Biochemist: The target is an anti-sigma B factor antagonist from Nonomuraea: MEERGQGQKDGLAIGMWHSDVCPVIGLQGELQAATIGDFFDQMGRVLADRPDVVVVDLSRVAFCDFDGVSALAGADRRARQLGARLVLAGAQGRCAQILHRTGLDRILRPLPIEAQAATTMPA

The starting nanobody, numbered sequentially along its chain, is: QVQLQESGGGLVQAGGSLRLSCAASGRIFRINLMGWYRQAPGKERELVATIFIDGEIDYADSVRGRFTIARDNAKNTVYLQMNSLNPEDTAVYYCNAFATPEDTGYLEQYWGQGTQVTVSS

Predicted structure:
Amino acid sequence: MEERGQGQKDGLAIGMWHSDVCPVIGLQGELQAATIGDFFDQMGRVLADRPDVVVVDLSRVAFCDFDGVSALAGADRRARQLGARLVLAGAQGRCAQILHRTGLDRILRPLPIEAQAATTMPA
Amino acid sequence: QVQLQESGGGLVQAGGSLRLSCAASGRIFRINLMGWYRQAPGKERELVATIFIDGEIDYADSVRGRFTIARDNAKNTVYLQMNSLNPEDTAVYYCNAFATPEDTGYLEQYWGQGTQVTVSS
Repeated sequence: MEERGQGQKDGLAIGMWHSDVCPVIGLQGELQAATIGDFFDQMGRVLADRPDVVVVDLSRVAFCDFDGVSALAGADRRARQLGARLVLAGAQGRCAQILHRTGLDRILRPLPIEAQAATTMPA
Repeated sequence: QVQLQESGGGLVQAGGSLRLSCAASGRIFRINLMGWYRQAPGKERELVATIFIDGEIDYADSVRGRFTIARDNAKNTVYLQMNSLNPEDTAVYYCNAFATPEDTGYLEQYWGQGTQVTVSS
């Protein structure tokens, strides 16, 4: 049984692990209205430990719409309220495009893909 | 807080035109994009047109060439000019925006309450 914050099975899979100094929430699949609830639940569990930094790994997110962007913006707000810094990592393809077009990439400043390989979830 | 107010909907005959307006109000630091969605009875809400802060525009394929979106940054208002309307354009049209209010500093998504457009044959 995997206890690293396994999330919803249909549409969005969520994993959690720790890199050296911070938790990482790995997302795989689609980030949209039907799937953001599980993301918020996992974010809440991670933030309860009061980390300084939380990484959200988007490298395996195949689809993200405006509801997904709104969820990421909301997660950033929740993290800041609890003294944490949210970092988006690994966005590519359509996910990166919507982050850019909504301006979220300029607010959160996602990590470059090369650096993100060191923070991605274990194989 | 940001509020979106739509106007301009109504009943029109096929082949006609309507112009929708959506004004954003409140103490706003920045509006990154504004746009329009629509939802016909029994269908999912779909994107119609978006205009971004840098002036880039996206249209749904079903309205390209017939609808024109424009933004007046000084008034924080977006317009949707809808020409050559057909019955398939009948829907509730919703204004949408991603914006940062001055009081919270957070990027948020905002929606209007919707305006009905009905195209009779």

Structural biologist: All structures and binding outcomes here are computed predictions, not measurements.

Biochemist: What does Q109R in CDR3 do?

Structural biologist: It is expected to help, and this mutant becomes the current lead. Gln109 only rests against target Ser70. Arginine keeps that contact, packs against target Phe66, hydrogen-bonds to its backbone and forms a salt bridge with Asp67. A long, positive side chain seems to suit this acidic spot.

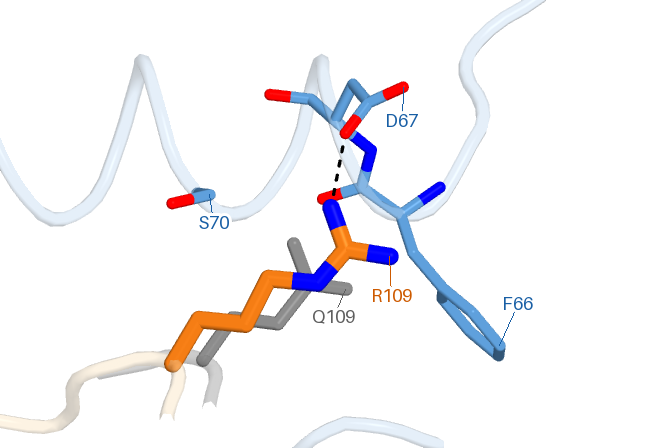
Q109R beside Phe66, Asp67 and Ser70, with the old side chain gray, the new one orange and target residues blue. Dashes in these pictures mark polar contacts in a single prediction; only those that persist from model to model count as bonds in the text.

Biochemist: And Y106W, in the same loop?

Structural biologist: That substitution is expected to hurt. Tyr106 lies against target Arg77 and Arg80, while the mutant has no reliably predicted binding arrangement. The larger ring may fit poorly there.

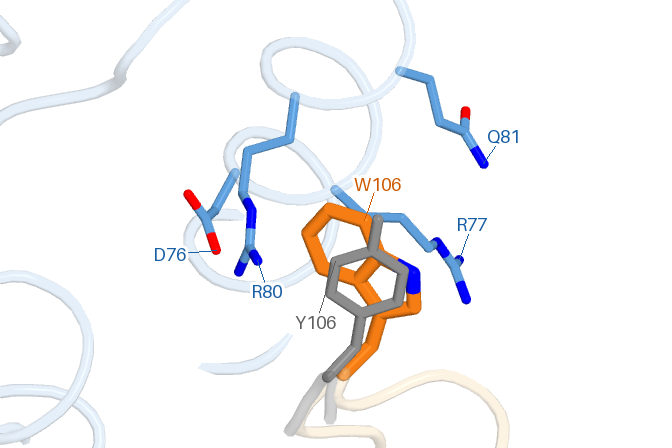
Y106W with target Asp76, Arg77, Arg80 and Gln81.

Biochemist: What about R30W and L33F in CDR1, with F52W in CDR2?

Structural biologist: Together they are expected to hurt badly. In the current lead, Arg30 sits near the target's like-charged Arg106, Leu33 touches target Phe66 and Thr102, and Phe52 touches target Phe66 and Arg101. The mutant cannot be placed with confidence. Crowding is plausible, but no single substitution can be blamed.

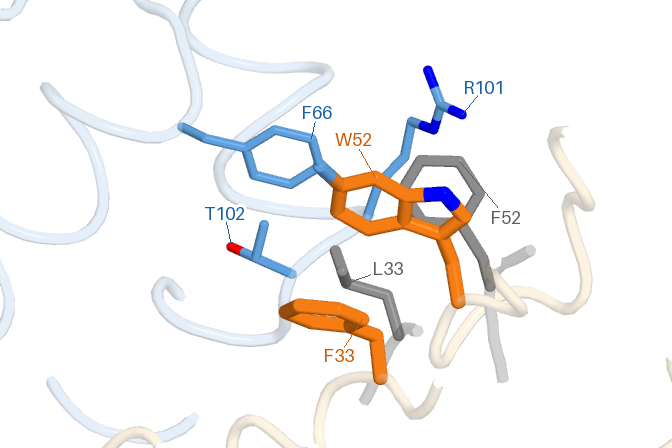
F52W and L33F with target Phe66, Arg101 and Thr102.

Biochemist: How does R109L fare?

Structural biologist: Leucine is expected to hurt. Its placement is uncertain, but a hydrocarbon side chain cannot reproduce arginine's salt bridge to target Asp67 or its hydrogen bond to the Phe66 backbone.

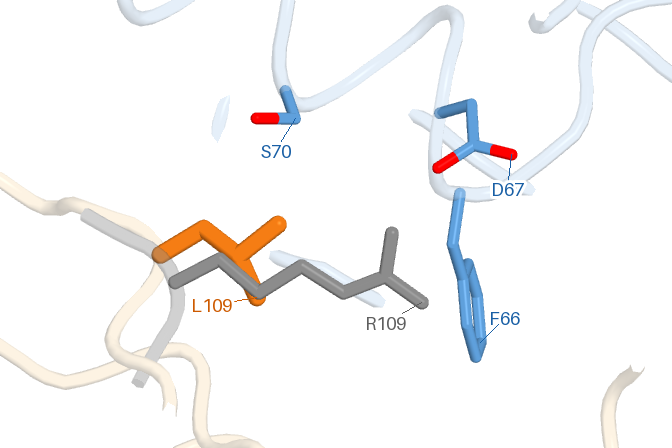
R109L with target Phe66, Asp67 and Ser70.

Biochemist: Suppose L33G, L107P and E108L come together?

Structural biologist: The combination is expected to hurt greatly, and no dependable complex emerges. It removes the side chains that pack against target Phe66 and Thr102, cover Leu104 and Ile107, and pair with Arg77, respectively. Glycine and proline might also disturb CDR1 and CDR3, though these effects cannot be separated.

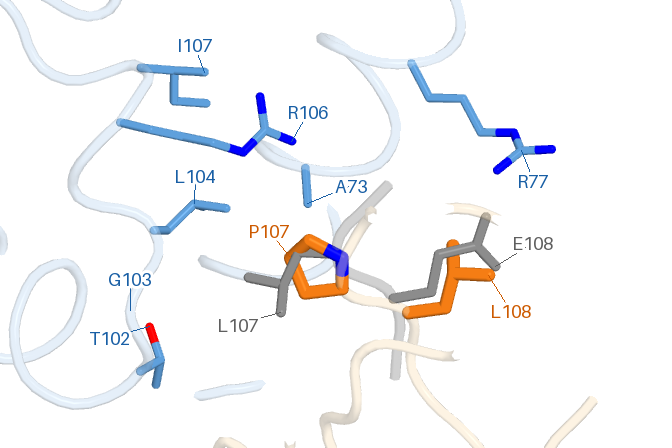
L107P and E108L with target residues including Arg77, Leu104 and Ile107.

Biochemist: What happens with R109K?

Structural biologist: It is expected to hurt severely, despite keeping the charge. With no trustworthy geometry, I can only infer that arginine's flat, branched tip engages target Asp67 and the Phe66 backbone in a way lysine's amine cannot.

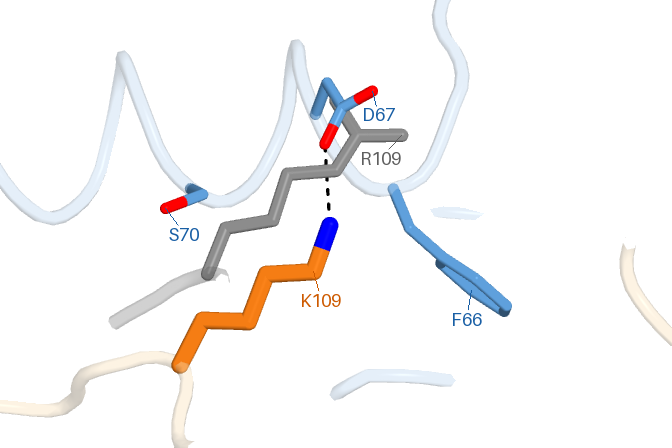
R109K with target Phe66, Asp67 and Ser70.

Biochemist: And F52Q, F98S and R109Q together?

Structural biologist: This mutant is also expected to hurt a great deal, and its position on the target is unresolved. It gives up Phe52's ring, the salt bridge to target Asp67, and the packing of CDR3's Phe98 against target Phe66, Val69 and Ser70. Any of these losses could contribute.

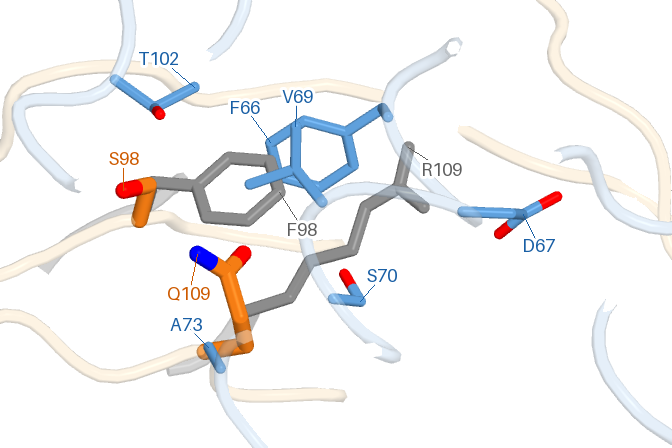
R109Q and F98S with target residues including Phe66, Asp67, Val69 and Ser70.

Biochemist: What does L33M do?

Structural biologist: It is expected to make little difference, so the current lead keeps leucine. Methionine retains the contact with target Phe66 but loses Thr102, suggesting some tolerance for a similarly sized hydrophobic side chain.

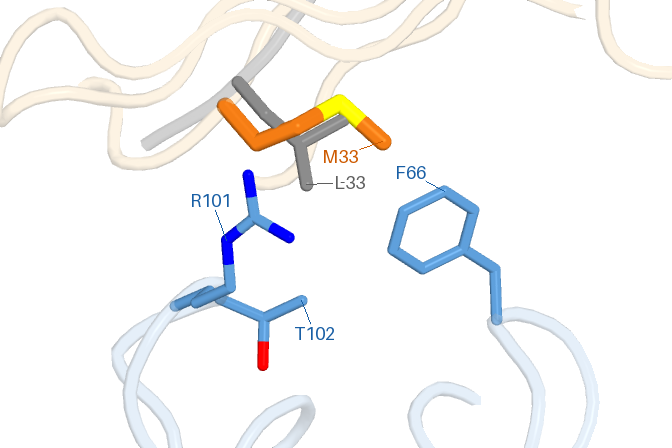
L33M with target Phe66, Arg101 and Thr102.

Biochemist: How about F98Y?

Structural biologist: The added hydroxyl is expected to hurt sharply. Phe98 sits on the largely nonpolar patch of target Phe66, Val69 and Ser70, where a hydroxyl may lack room or a partner. That is tentative, since the mutant yields no credible complex.

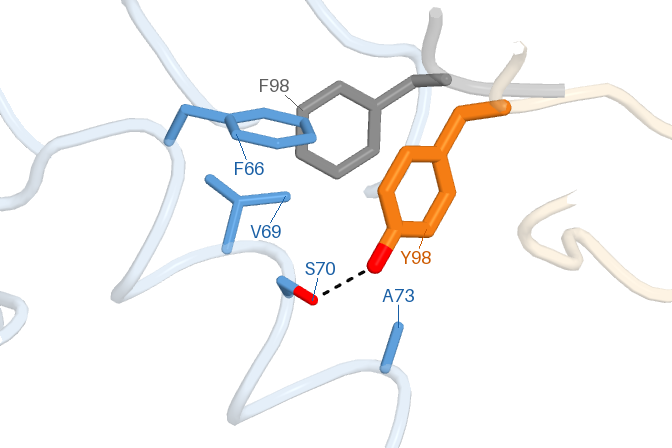
F98Y with target Phe66, Val69, Ser70 and Ala73.

Biochemist: And F52D?

Structural biologist: This is expected to help greatly, and it joins Q109R in the current lead. Aspartate gives up the ring's contact with target Phe66 but stays against Arg101, now with a salt bridge. Nearby, binder Glu56 loses its own bridge to Arg101, while binder Leu33 gains contact with that arginine. Charge pairing from position 52 appears more valuable than aromatic packing.

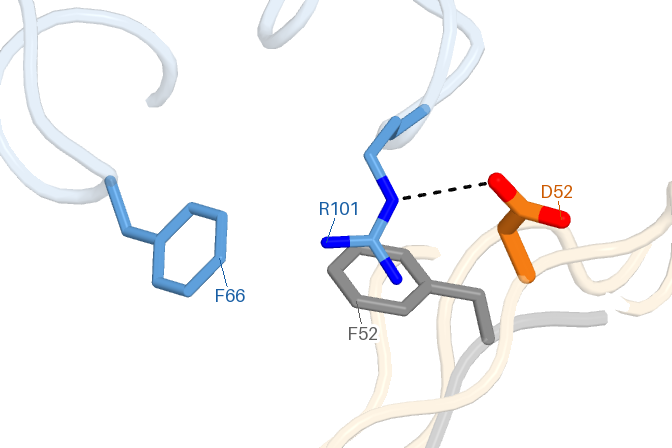
F52D with target Phe66 and Arg101.

Biochemist: What comes of combining L33M, D52N and Y106R?

Structural biologist: They are expected to help, and all three enter the current lead. Met33 touches target Phe66, Arg101 and Thr102, as leucine does. Asn52 trades the salt bridge for a hydrogen bond to Arg101's backbone. The binder's new Arg106 keeps tyrosine's packing against target Arg77 and Arg80 and adds a salt bridge to Asp76, although Arg80's positive charge is close. Binder Leu107 also gains a backbone hydrogen bond to Arg77, and framework Leu47 meets target Phe66. No substitution earns the credit alone.

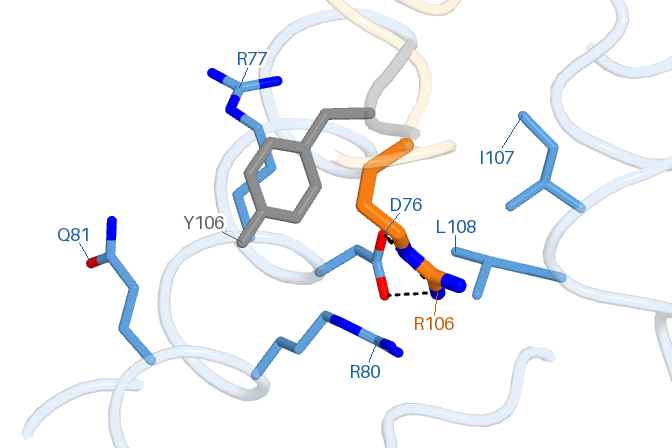
Y106R with target residues including Asp76, Arg77 and Arg80.

Biochemist: What about R106K?

Structural biologist: Lysine is expected to hurt substantially. It still lies along target Arg77 and Arg80, but the Asp76 salt bridge disappears, as does binder Leu107's backbone hydrogen bond. A bridge gained between binder Glu108 and target Arg77 apparently cannot compensate. Arginine's longer reach may be what matters.

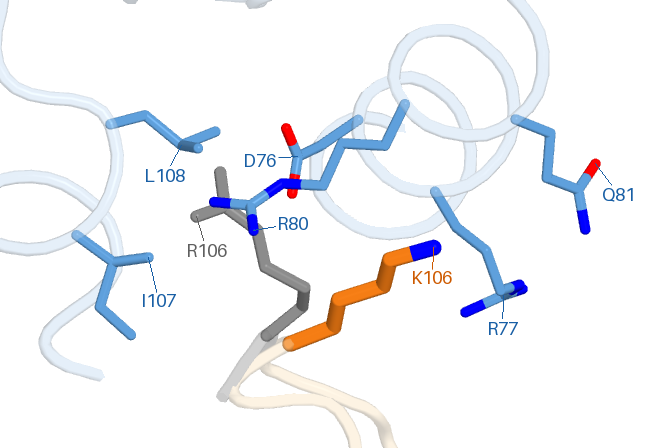
R106K with target residues including Asp76, Arg77 and Arg80.

Biochemist: And next door, L107I?

Structural biologist: It is expected to hurt a lot. Isoleucine still contacts target Leu104 and Ile107 and adds Gly103, but loses the backbone hydrogen bond to Arg77. Binder Asp58 also loses its salt bridge to target Arg101. Branching close to the backbone may alter how the loop sits.

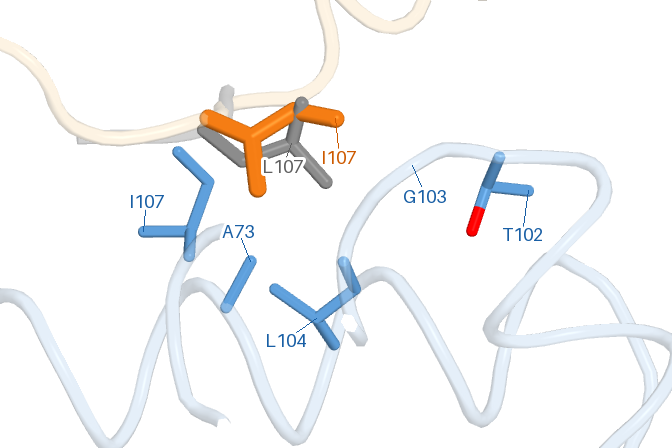
L107I with target residues including Gly103, Leu104 and Ile107.

Biochemist: How does L107M compare with the current lead?

Structural biologist: Methionine is expected to help and is carried forward. Like leucine, it covers target Leu104 and Ile107 and keeps the backbone bond to Arg77, so its own contacts do not explain the gain. Elsewhere, binder Asn32 exchanges packing against target Gly103 for a hydrogen bond to Thr102's backbone. Perhaps the unbranched chain lets the interface settle better.

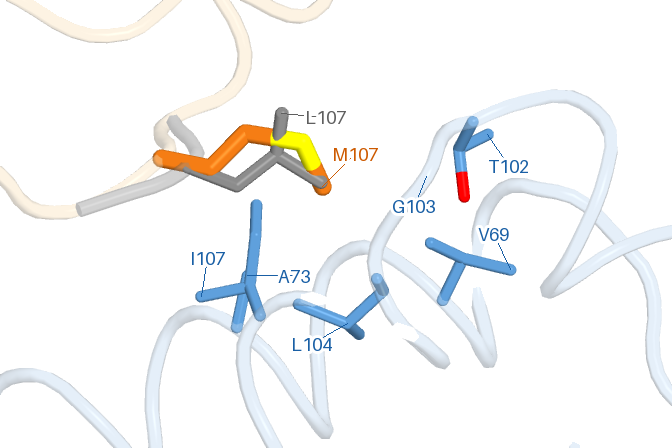
L107M with target residues including Thr102, Leu104 and Ile107.

Biochemist: What does D54T in CDR2 do?

Structural biologist: That one is expected to hurt. Asp54 only grazes target His100, whereas threonine meets the target's Arg106 and the nanobody shifts. Binder Arg30 gains a salt bridge to target Asp76, but binder Met33 and Leu47 both leave target Phe66, which may outweigh the new contacts.

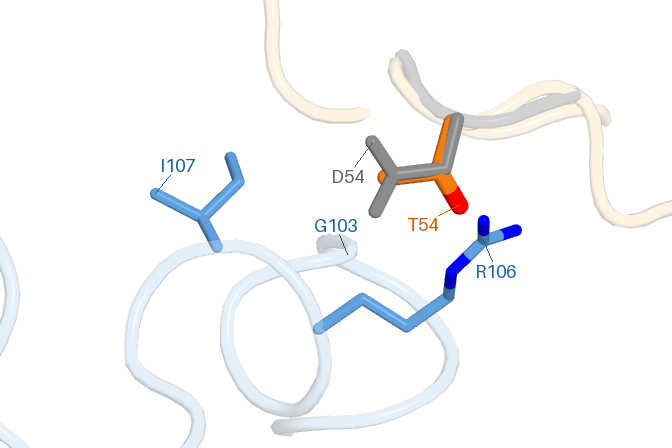
D54T with target Gly103, Arg106 and Ile107, the old binder laid onto the new pose.

Biochemist: And N32E in CDR1?

Structural biologist: It is expected to hurt heavily. Asn32 hydrogen-bonds to the backbone of target Thr102, and the mutant has no convincing bound arrangement. Glutamate is longer, charged and lacks the amide's hydrogen-bond donor, so it probably cannot fill that role.

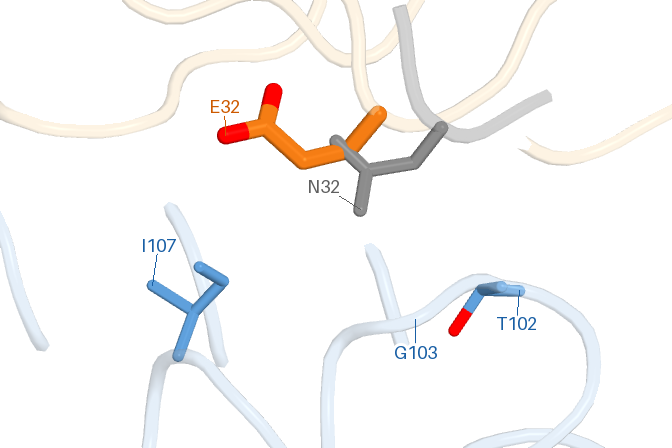
N32E with target Thr102, Gly103 and Ile107.

Biochemist: Which design comes out best overall?

Structural biologist: The one carrying L33M, F52N, Y106R, L107M and Q109R is predicted to bind far better than the start, with a confidently modelled interface: QVQLQESGGGLVQAGGSLRLSCAASGRIFRINMMGWYRQAPGKERELVATINIDGEIDYADSVRGRFTIARDNAKNTVYLQMNSLNPEDTAVYYCNAFATPEDTGRMERYWGQGTQVTVSS

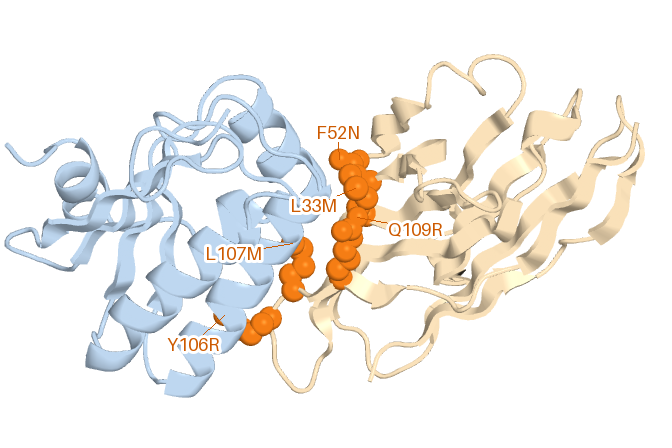
The final complex, with the target pale blue, the binder pale orange and side chains that differ from the start as orange spheres.

Biochemist: So what does this target want from a binder?

Structural biologist: The predictions favor hydrophobic packing flanked by specific polar contacts. In CDR3, that means phenylalanine at 98 against target Phe66 and Val69, methionine at 107 over target Leu104 and Ile107, and arginines at 106 and 109 to pair with target Asp76 and Asp67. In CDR1, they favor leucine or methionine at 33, and asparagine at 32 for the backbone of target Thr102. Target Arg101 is best met by a short polar side chain at 52, either aspartate or, in the combination tried, asparagine, with binder Asp58 supplying a salt bridge.

They argue against lysine in place of either CDR3 arginine, leucine at 109, tryptophan at 106, tyrosine at 98, isoleucine at 107, glutamate at 32 and threonine at 54. Even conservative swaps can be costly in these models, so shape and hydrogen bonding seem to matter alongside charge and hydrophobicity.